Biochemist: The target is a YgjP-like metallopeptidase domain-containing protein from Blautia, with this sequence: MQESDIRRFILERMDWIEEHRKTKGQNLPPWELYTGLEREAKKQECRMRLEKILPPVIQECEQKVGVHAEEWRLRDMKTRWGTCNVEKKRIWLNVWLAEYPRECLEYVVIHELVHLLERGHNRIFYGYMDVFYPQWKSVKTRLNSGAQP

The starting design is a 92-residue minibinder: QNESTATTSSGVRITRRRRDGNTYFFFRNASTGERLGALAITEDDRLYLYSPDDEDFDEEEILNNSFYDYEGYDYDELKDLLKAALDFVRSQ

Predicted starting complex, target first:
């Protein structure tokens, strides 16, 4: 991407933000309303809950996709549900997924495992998602709306 | 590895790095070194925000990790970082 392209991209995104603020308001996830000791207590509760739920979910999803991740971590992340370090086969999952229905957690787990097969968000990636988790579009929409179960 | 650094008049130190066709901006308080966040602009015209409030925020991890598909972000934080990135680009 050329310098002039980056400048234009930034200007377009700043305009996009202004339009979204005028029409949709602030798009903060519900857990951003927790602060201080309350936030830490809720986070610890979520972490404990996910530690119980995740092992069978991970095993099931890895078998379905046909891949194996070397490491899974729970992280408090403001802007993402998960991320995959493809080289290390290490997946981070957002601890606040504990506040969402199990199908949302399953979606994110599948999404990050598919990154071991395809790094980008392209036709190949979404083709895998269609196979391994066909309801992914509706689940993604629910997650991106900031709605809780 | 293309890297350039500049400091804005408001005291934000910005490091731009290019990798694999993507452009990354890393933001720090110039006086304290405190991390203020990061942005990635990908070759396929996507924008990613990385909050300094994330656990284990790490600039090298950001450069090596896959991109995510999440659209729920803090518009004020994103706008502030985009304004800083624009000032950086205009100063180059």
């Amino acid at each position: 991407m050329q310098e002039s392209d980056i400048r234009r991209f930034i200007l377009e995104r700043m305009d996009w933000i202004e339009e979204h603020r005028k029409t949709k308001g602030q798009n903060l996830p519900p857990w951003e309303l927790y602060t201080g000791l309350e936030r830490e207590a809720k986070k610890q509760e979520c972490r404990m809950r996910l530690e119980k739920i995740l092992p069978p979910v991970i095993q099931e999803c890895e078998q379905k996709v046909g891949v194996h991740a070397e490491e899974w971590r729970l992280r408090d992340m403001k802007t993402r549900w998960g991320t995959c370090n493809v080289e290390k086969k290490r997946i981070w999952l957002n601890v606040w997924l504990a506040e969402y229905p199990r199908e949302c957690l399953e979606y994110v787990v599948i999404h990050e495992l598919v990154h071991l097969l395809e790094r980008g968000h392209n036709r190949i990636f979404y083709g895998y998602m269609d196979v391994f988790y066909p309801q992914w579009k509706s689940v993604k929409t629910r997650l991106n709306s900031g709605a809780q179960p | 590895q293309n890297e350039s650094t500049a400091t804005t008049s408001s005291g934000v130190r910005i490091t731009r790095r290019r990798r694999d066709g993507n452009t990354y901006f890393f933001f720090r308080n110039a006086s304290t070194g405190e991390r203020l966040g990061a942005l990635a602009i990908t070759e396929d015209d996507r924008l990613y925000l990385y909050s300094p409030d994330d656990e284990d925020f790490d600039e090298e991890e950001i450069l090596n990790n896959s991109f995510y598909d999440y659209e729920g972000y803090d518009y004020d934080e994103l706008k502030d970082l985009l304004k800083a990135a624009l000032d950086f680009v205009r100063s180059q």

How does it sit on the target?

Structural biologist: All the structures and effects on binding here are computed predictions, not laboratory measurements. The binder's strands and second helix cover a helical stretch of the target that includes I6, F9, I10, M14 and I17. The binder's loops, rich in acidic and aromatic residues, run along the target from R75 to N85.

Biochemist: What does the binder mutation F67->Y do?

Structural biologist: It comes out far behind the starting design in the prediction. Loop residue F67 hydrogen-bonds through its backbone to the target's H115, while the tyrosine variant has no reliable placement. That backbone contact doesn't explain why an added hydroxyl costs so much.

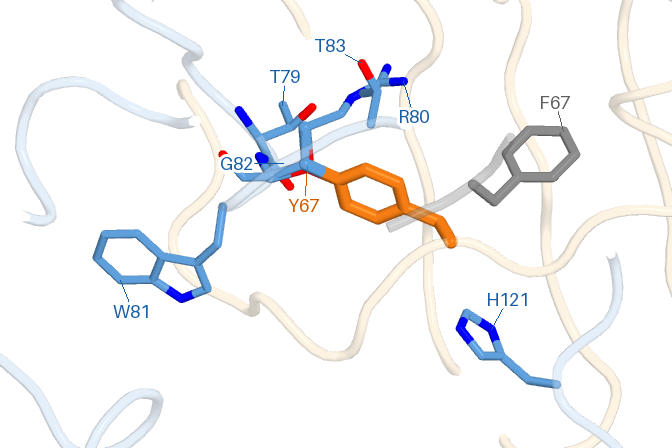
F67->Y near target R80, W81 and H121, with the old side chain gray, the new one orange and target residues blue. These views use one predicted model apiece and draw its polar contacts as dashes; the description keeps to bonds found in a majority of the models.

Biochemist: And D76->H, in the second helix?

Structural biologist: This also falls far behind. The aspartate makes a salt bridge with target R21 and a hydrogen bond with target Q26. Histidine lacks the negative charge, which may be why no convincing complex emerges.

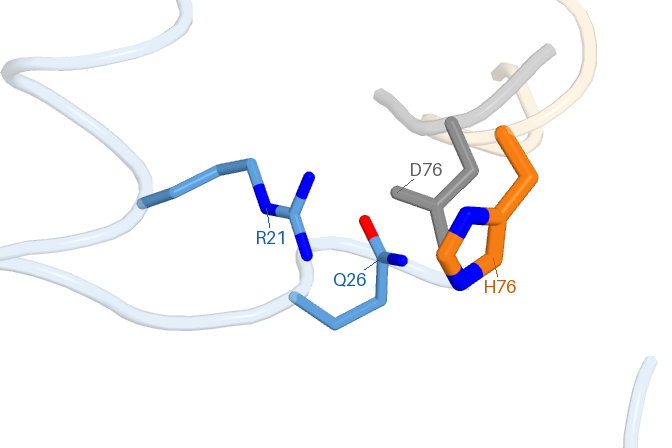
D76->H laid onto the earlier pose, beside target R21 and Q26.

Biochemist: How does the loop mutation Y70->M fare?

Structural biologist: It comes out about level and isn't kept. Methionine retains the tyrosine's packing against target T79 and W81 and adds W31, K78 and R80. Elsewhere, gains such as a salt bridge from binder D53 to target K78 may be offset by lost hydrogen bonds to target Q26.

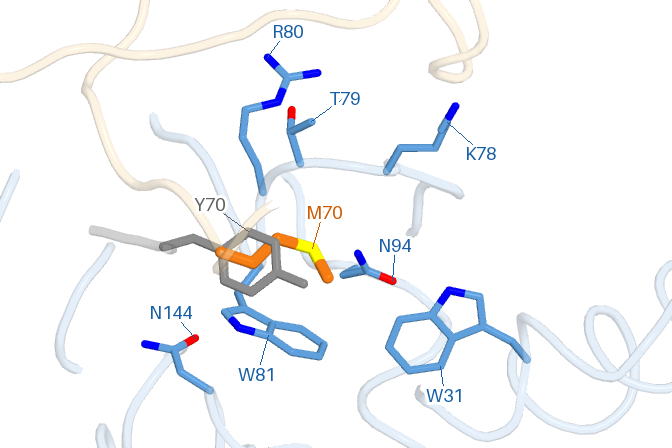
Y70->M among target W31, K78, T79, R80 and W81.

Biochemist: What about D56->R?

Structural biologist: The prediction puts it far behind. This loop aspartate pairs with target R75 and rests against W92. Reversing its charge probably turns attraction into repulsion, and the variant's position becomes uncertain.

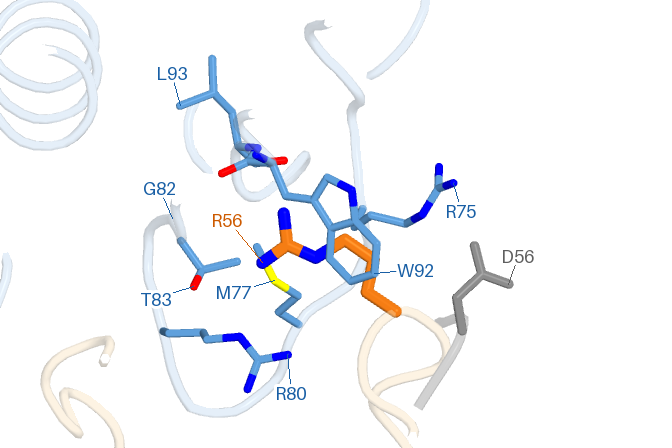
D56->R overlaid on the earlier pose, with target R75, R80 and W92.

Biochemist: Suppose E55->L and Y70->T come together?

Structural biologist: That variant lands far behind, with no dependable pose. In the binder's loops, E55 forms a salt bridge with target R47 and hydrogen bonds with the backbone of target D76, while Y70 lies against target T79 and W81. Losing the charge, the ring or both could be responsible.

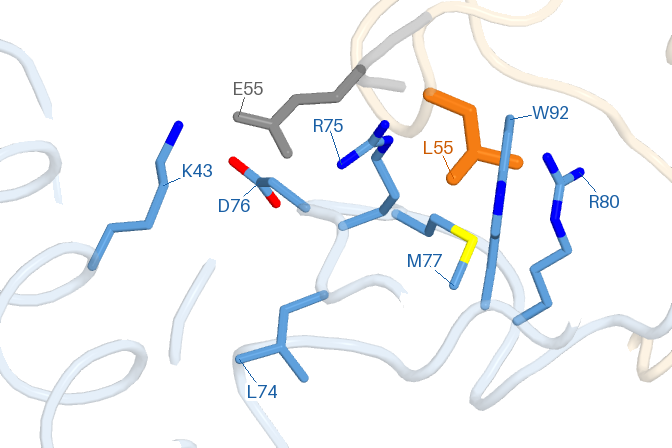
E55->L on the earlier pose, near target R75 and D76.

Biochemist: What happens with L86->I?

Structural biologist: It comes out far behind in the prediction. From the second helix, leucine packs against target I10 and L11. Isoleucine branches closer to the backbone and may fit less well, though the contacts hardly explain why the binder can no longer be placed reliably.

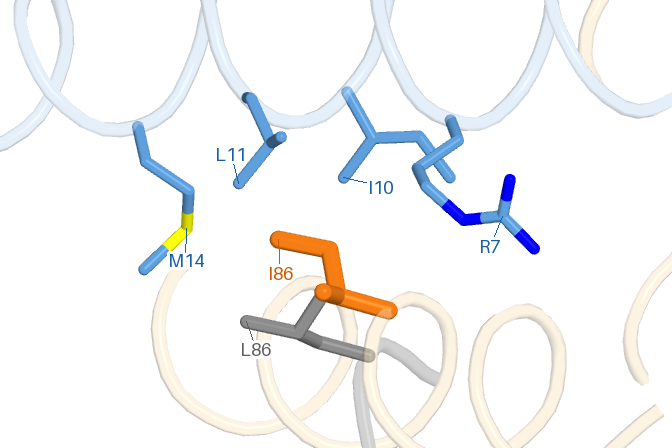
L86->I beside target R7, I10, L11 and M14.

Biochemist: And I41->Y, in the fourth strand?

Structural biologist: Far behind as well, without a trustworthy arrangement. Isoleucine meets a nonpolar patch formed by target M1, F9 and I10, where tyrosine may be too bulky or too polar.

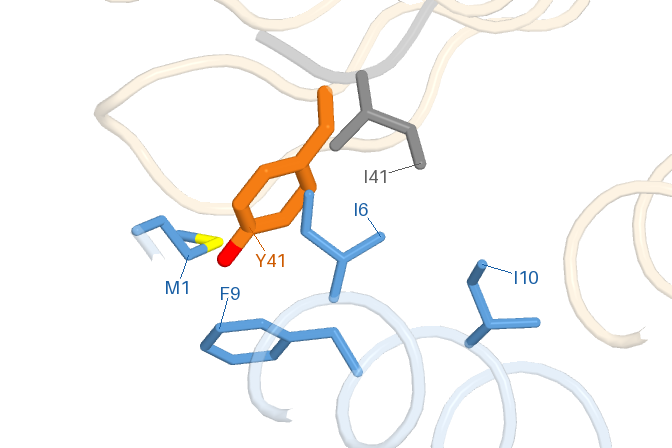
I41->Y with target M1, I6, F9 and I10.

Biochemist: How about R18->K with E61->K?

Structural biologist: The pair ends up far behind. Binder R18, in the second strand, forms a salt bridge with target E3, and E61, in the first helix, does so with target K88 and R90. The variant has no clear placement. Charge reversal at 61 is a plausible cause, but neither mutation is tested alone.

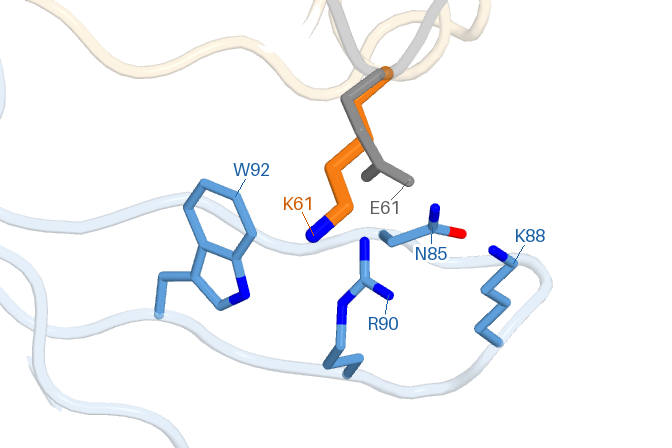
E61->K laid onto the earlier pose, near target K88 and R90.

Biochemist: What does D76->Y give?

Structural biologist: A variant that comes out behind. Tyrosine leans on target K24, giving up the aspartate's bonds to R21 and Q26, and binder Y75 loses its hold on Q26 too. Together with the histidine result, this suggests the position favors a small acid.

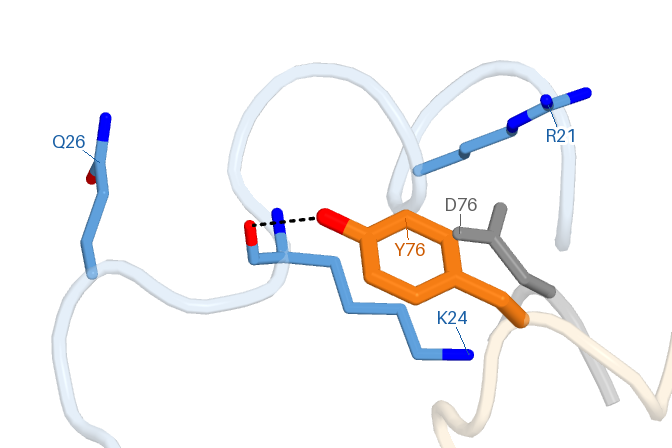
D76->Y beside target R21, K24 and Q26.

Biochemist: And the strand mutations F25->N and L47->Q?

Structural biologist: Together they fall behind in the prediction. Binder F25 covers target I6, and L47 covers target F9 and R13, but neither polar replacement keeps a lasting contact. The binder shifts, and its R16 and R18 lose their salt bridges to target E3. Nonpolar packing seems to anchor this sheet, though each mutation's share is unknown.

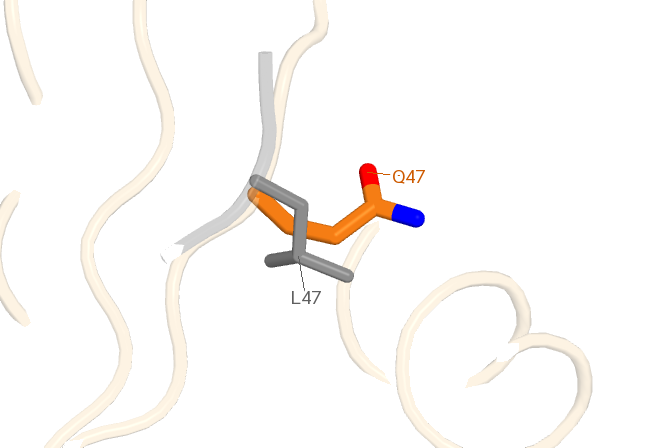
L47->Q with the old binder laid onto the new pose and no target residue near enough to draw.

Biochemist: Where does K79->D end up?

Structural biologist: Far behind, with its placement unresolved. This lysine in the second helix pairs with target E18, although it also lies near the positive R21. Aspartate might suit that arginine, but it presumably repels E18.

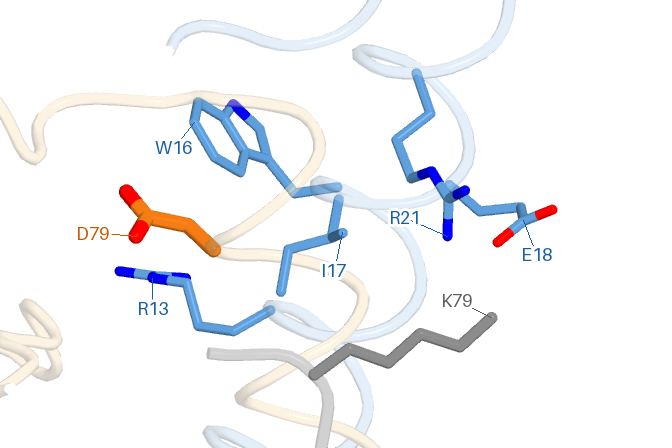
K79->D overlaid on the earlier pose, with target I17, E18 and R21.

Biochemist: What about R18->W plus D54->K?

Structural biologist: They come out far behind, and no credible complex forms in the prediction. Tryptophan cannot keep the salt bridge to target E3, and lysine puts a positive charge where the loop's D54 pairs with target R80. Either could account for it.

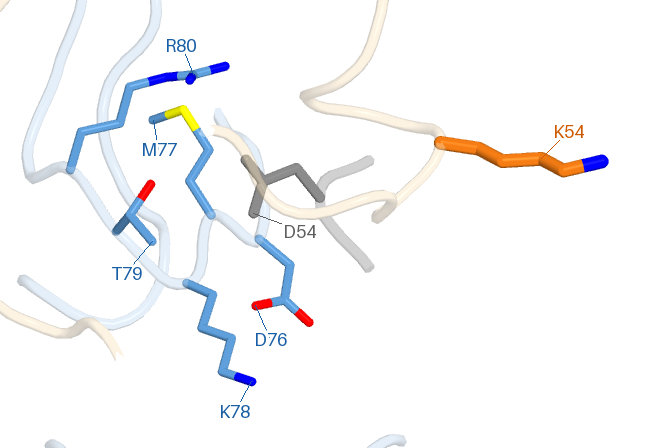
D54->K on the earlier pose, near target M77, K78 and R80.

Biochemist: What about E71->Y plus Y73->F?

Structural biologist: This variant comes out far ahead in the prediction and becomes the best design so far. The original loop residues only graze the target around Q26 and N27. Now Y71 nestles among target P29, W31 and K78 through W81, hydrogen-bonding to the backbones of M77 and T79, while F73 lies against target W16 and P149.

Their neighbors adjust: binder Y70 leaves target W81 and gains Q148 and P149, binder Y75 leaves target W16, and binder D74 loses its salt bridge to target K78. Better burial of aromatic rings probably outweighs those losses, but the credit belongs to the pair.

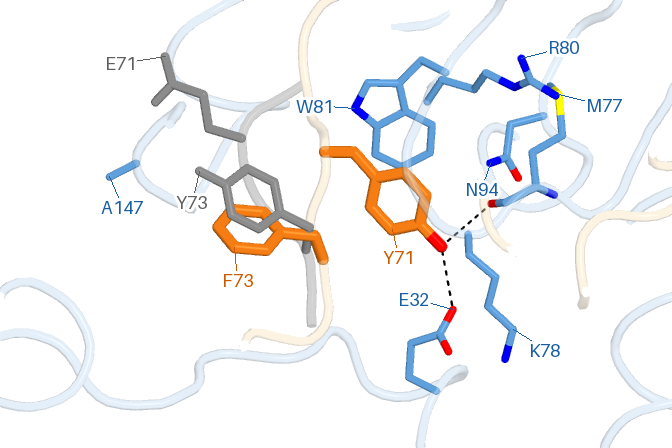
E71->Y and Y73->F, with the old binder laid onto the new pose, near target M77, K78, R80, W81 and A147.

Biochemist: With those carried forward, how does D56->Y do?

Structural biologist: It drops far behind the best design so far and has no reliable pose. Like arginine, tyrosine removes the acid that pairs with target R75, suggesting that this salt bridge matters.

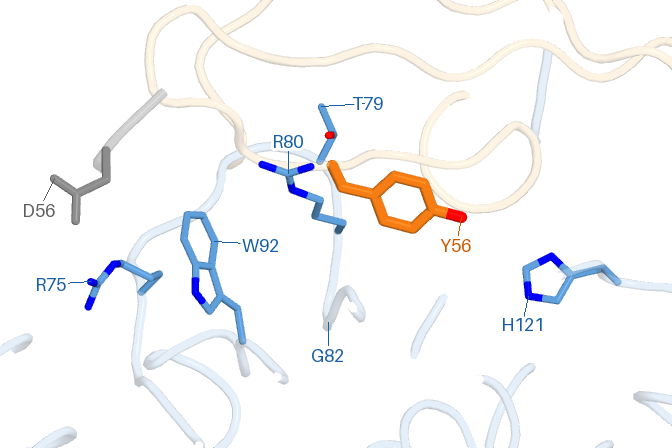
D56->Y laid onto the earlier pose, beside target R75, R80 and W92.

Biochemist: And N65->Q?

Structural biologist: That comes out ahead and is kept. The loop asparagine touches target T83, C84 and N85, whereas the longer glutamine packs only against T83. Binder Y70 gains a backbone hydrogen bond to target Q148 and binder K79 reaches target I17, while binder E61 loses its salt bridge to target K88. The benefit may be indirect, as the local contacts don't explain it.

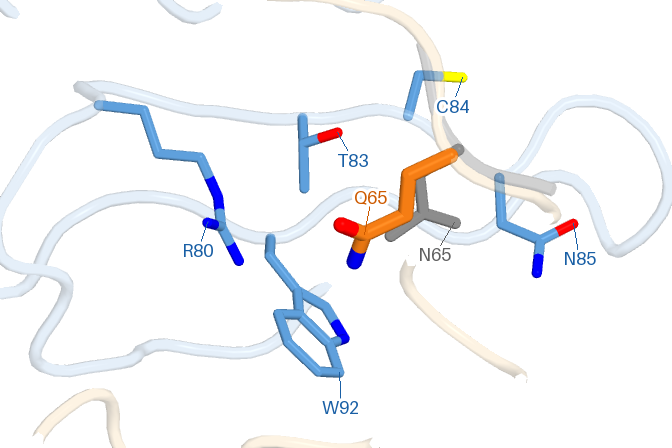
N65->Q with target R80, T83, C84 and N85.

Biochemist: What comes of F57->Y?

Structural biologist: The prediction places it ahead, so it joins the best design so far. Neither ring makes a persistent contact with the target from this loop, so the interface offers no explanation.

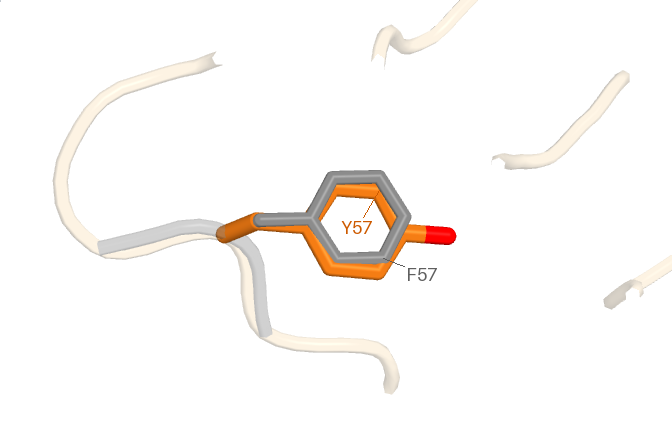
F57->Y, with no target residue close enough to be drawn.

Biochemist: And Y70->V?

Structural biologist: It comes out behind, so tyrosine stays. Tyrosine packs against target T79 and P149, with a backbone hydrogen bond to Q148. Valine merely touches Q148, and binder F73 loses contact with target A147. Since methionine is level in the starting design, reach may matter more here than a ring.

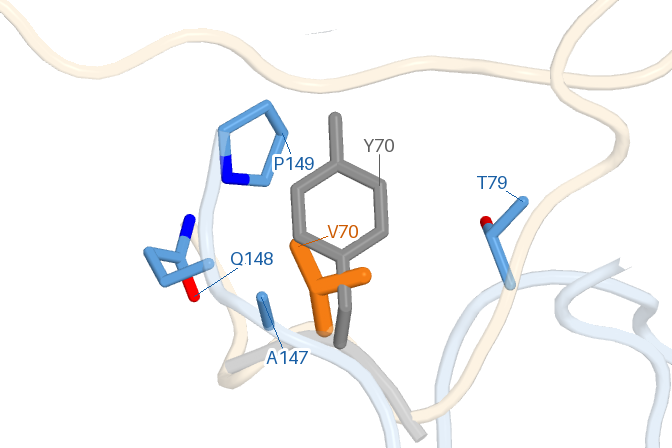
Y70->V near target T79, A147, Q148 and P149.

Biochemist: Which design is best overall?

Structural biologist: The one carrying F57->Y, N65->Q, E71->Y and Y73->F. It comes out far ahead of the start, with a confidently predicted interface.

Its sequence is: QNESTATTSSGVRITRRRRDGNTYFFFRNASTGERLGALAITEDDRLYLYSPDDEDYDEEEILNQSFYDYYGFDYDELKDLLKAALDFVRSQ

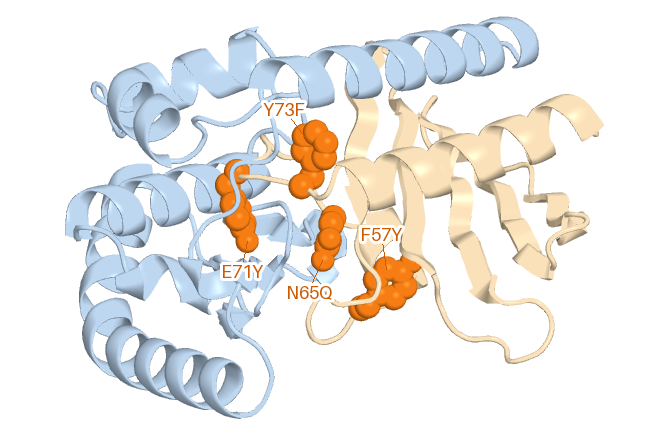
The final complex, with the target pale blue, the binder pale orange and side chains that differ from the start as orange spheres.

Biochemist: So what does this target want from a binder?

Structural biologist: The predictions favor nonpolar side chains at binder positions 25, 41, 47 and 86, against the target's I6, F9, I10 and L11. In the binder's loops, they favor Y71 and F73 together, reaching target W31, W81 and W16, with a long side chain at 70. Glutamine at 65 and tyrosine at 57 also help, for unclear reasons.

They favor matched charges too: acids at binder 56 and 76 for target R75 and R21, and lysine at 79 for target E18. The acids at binder 54, 55 and 61 and the arginine at 18 look worth keeping, though they change only in paired mutations. For predicted binding, avoid removing or reversing those charges, making the sheet's contact face polar, or assuming a similar side chain will do at binder F67 or L86.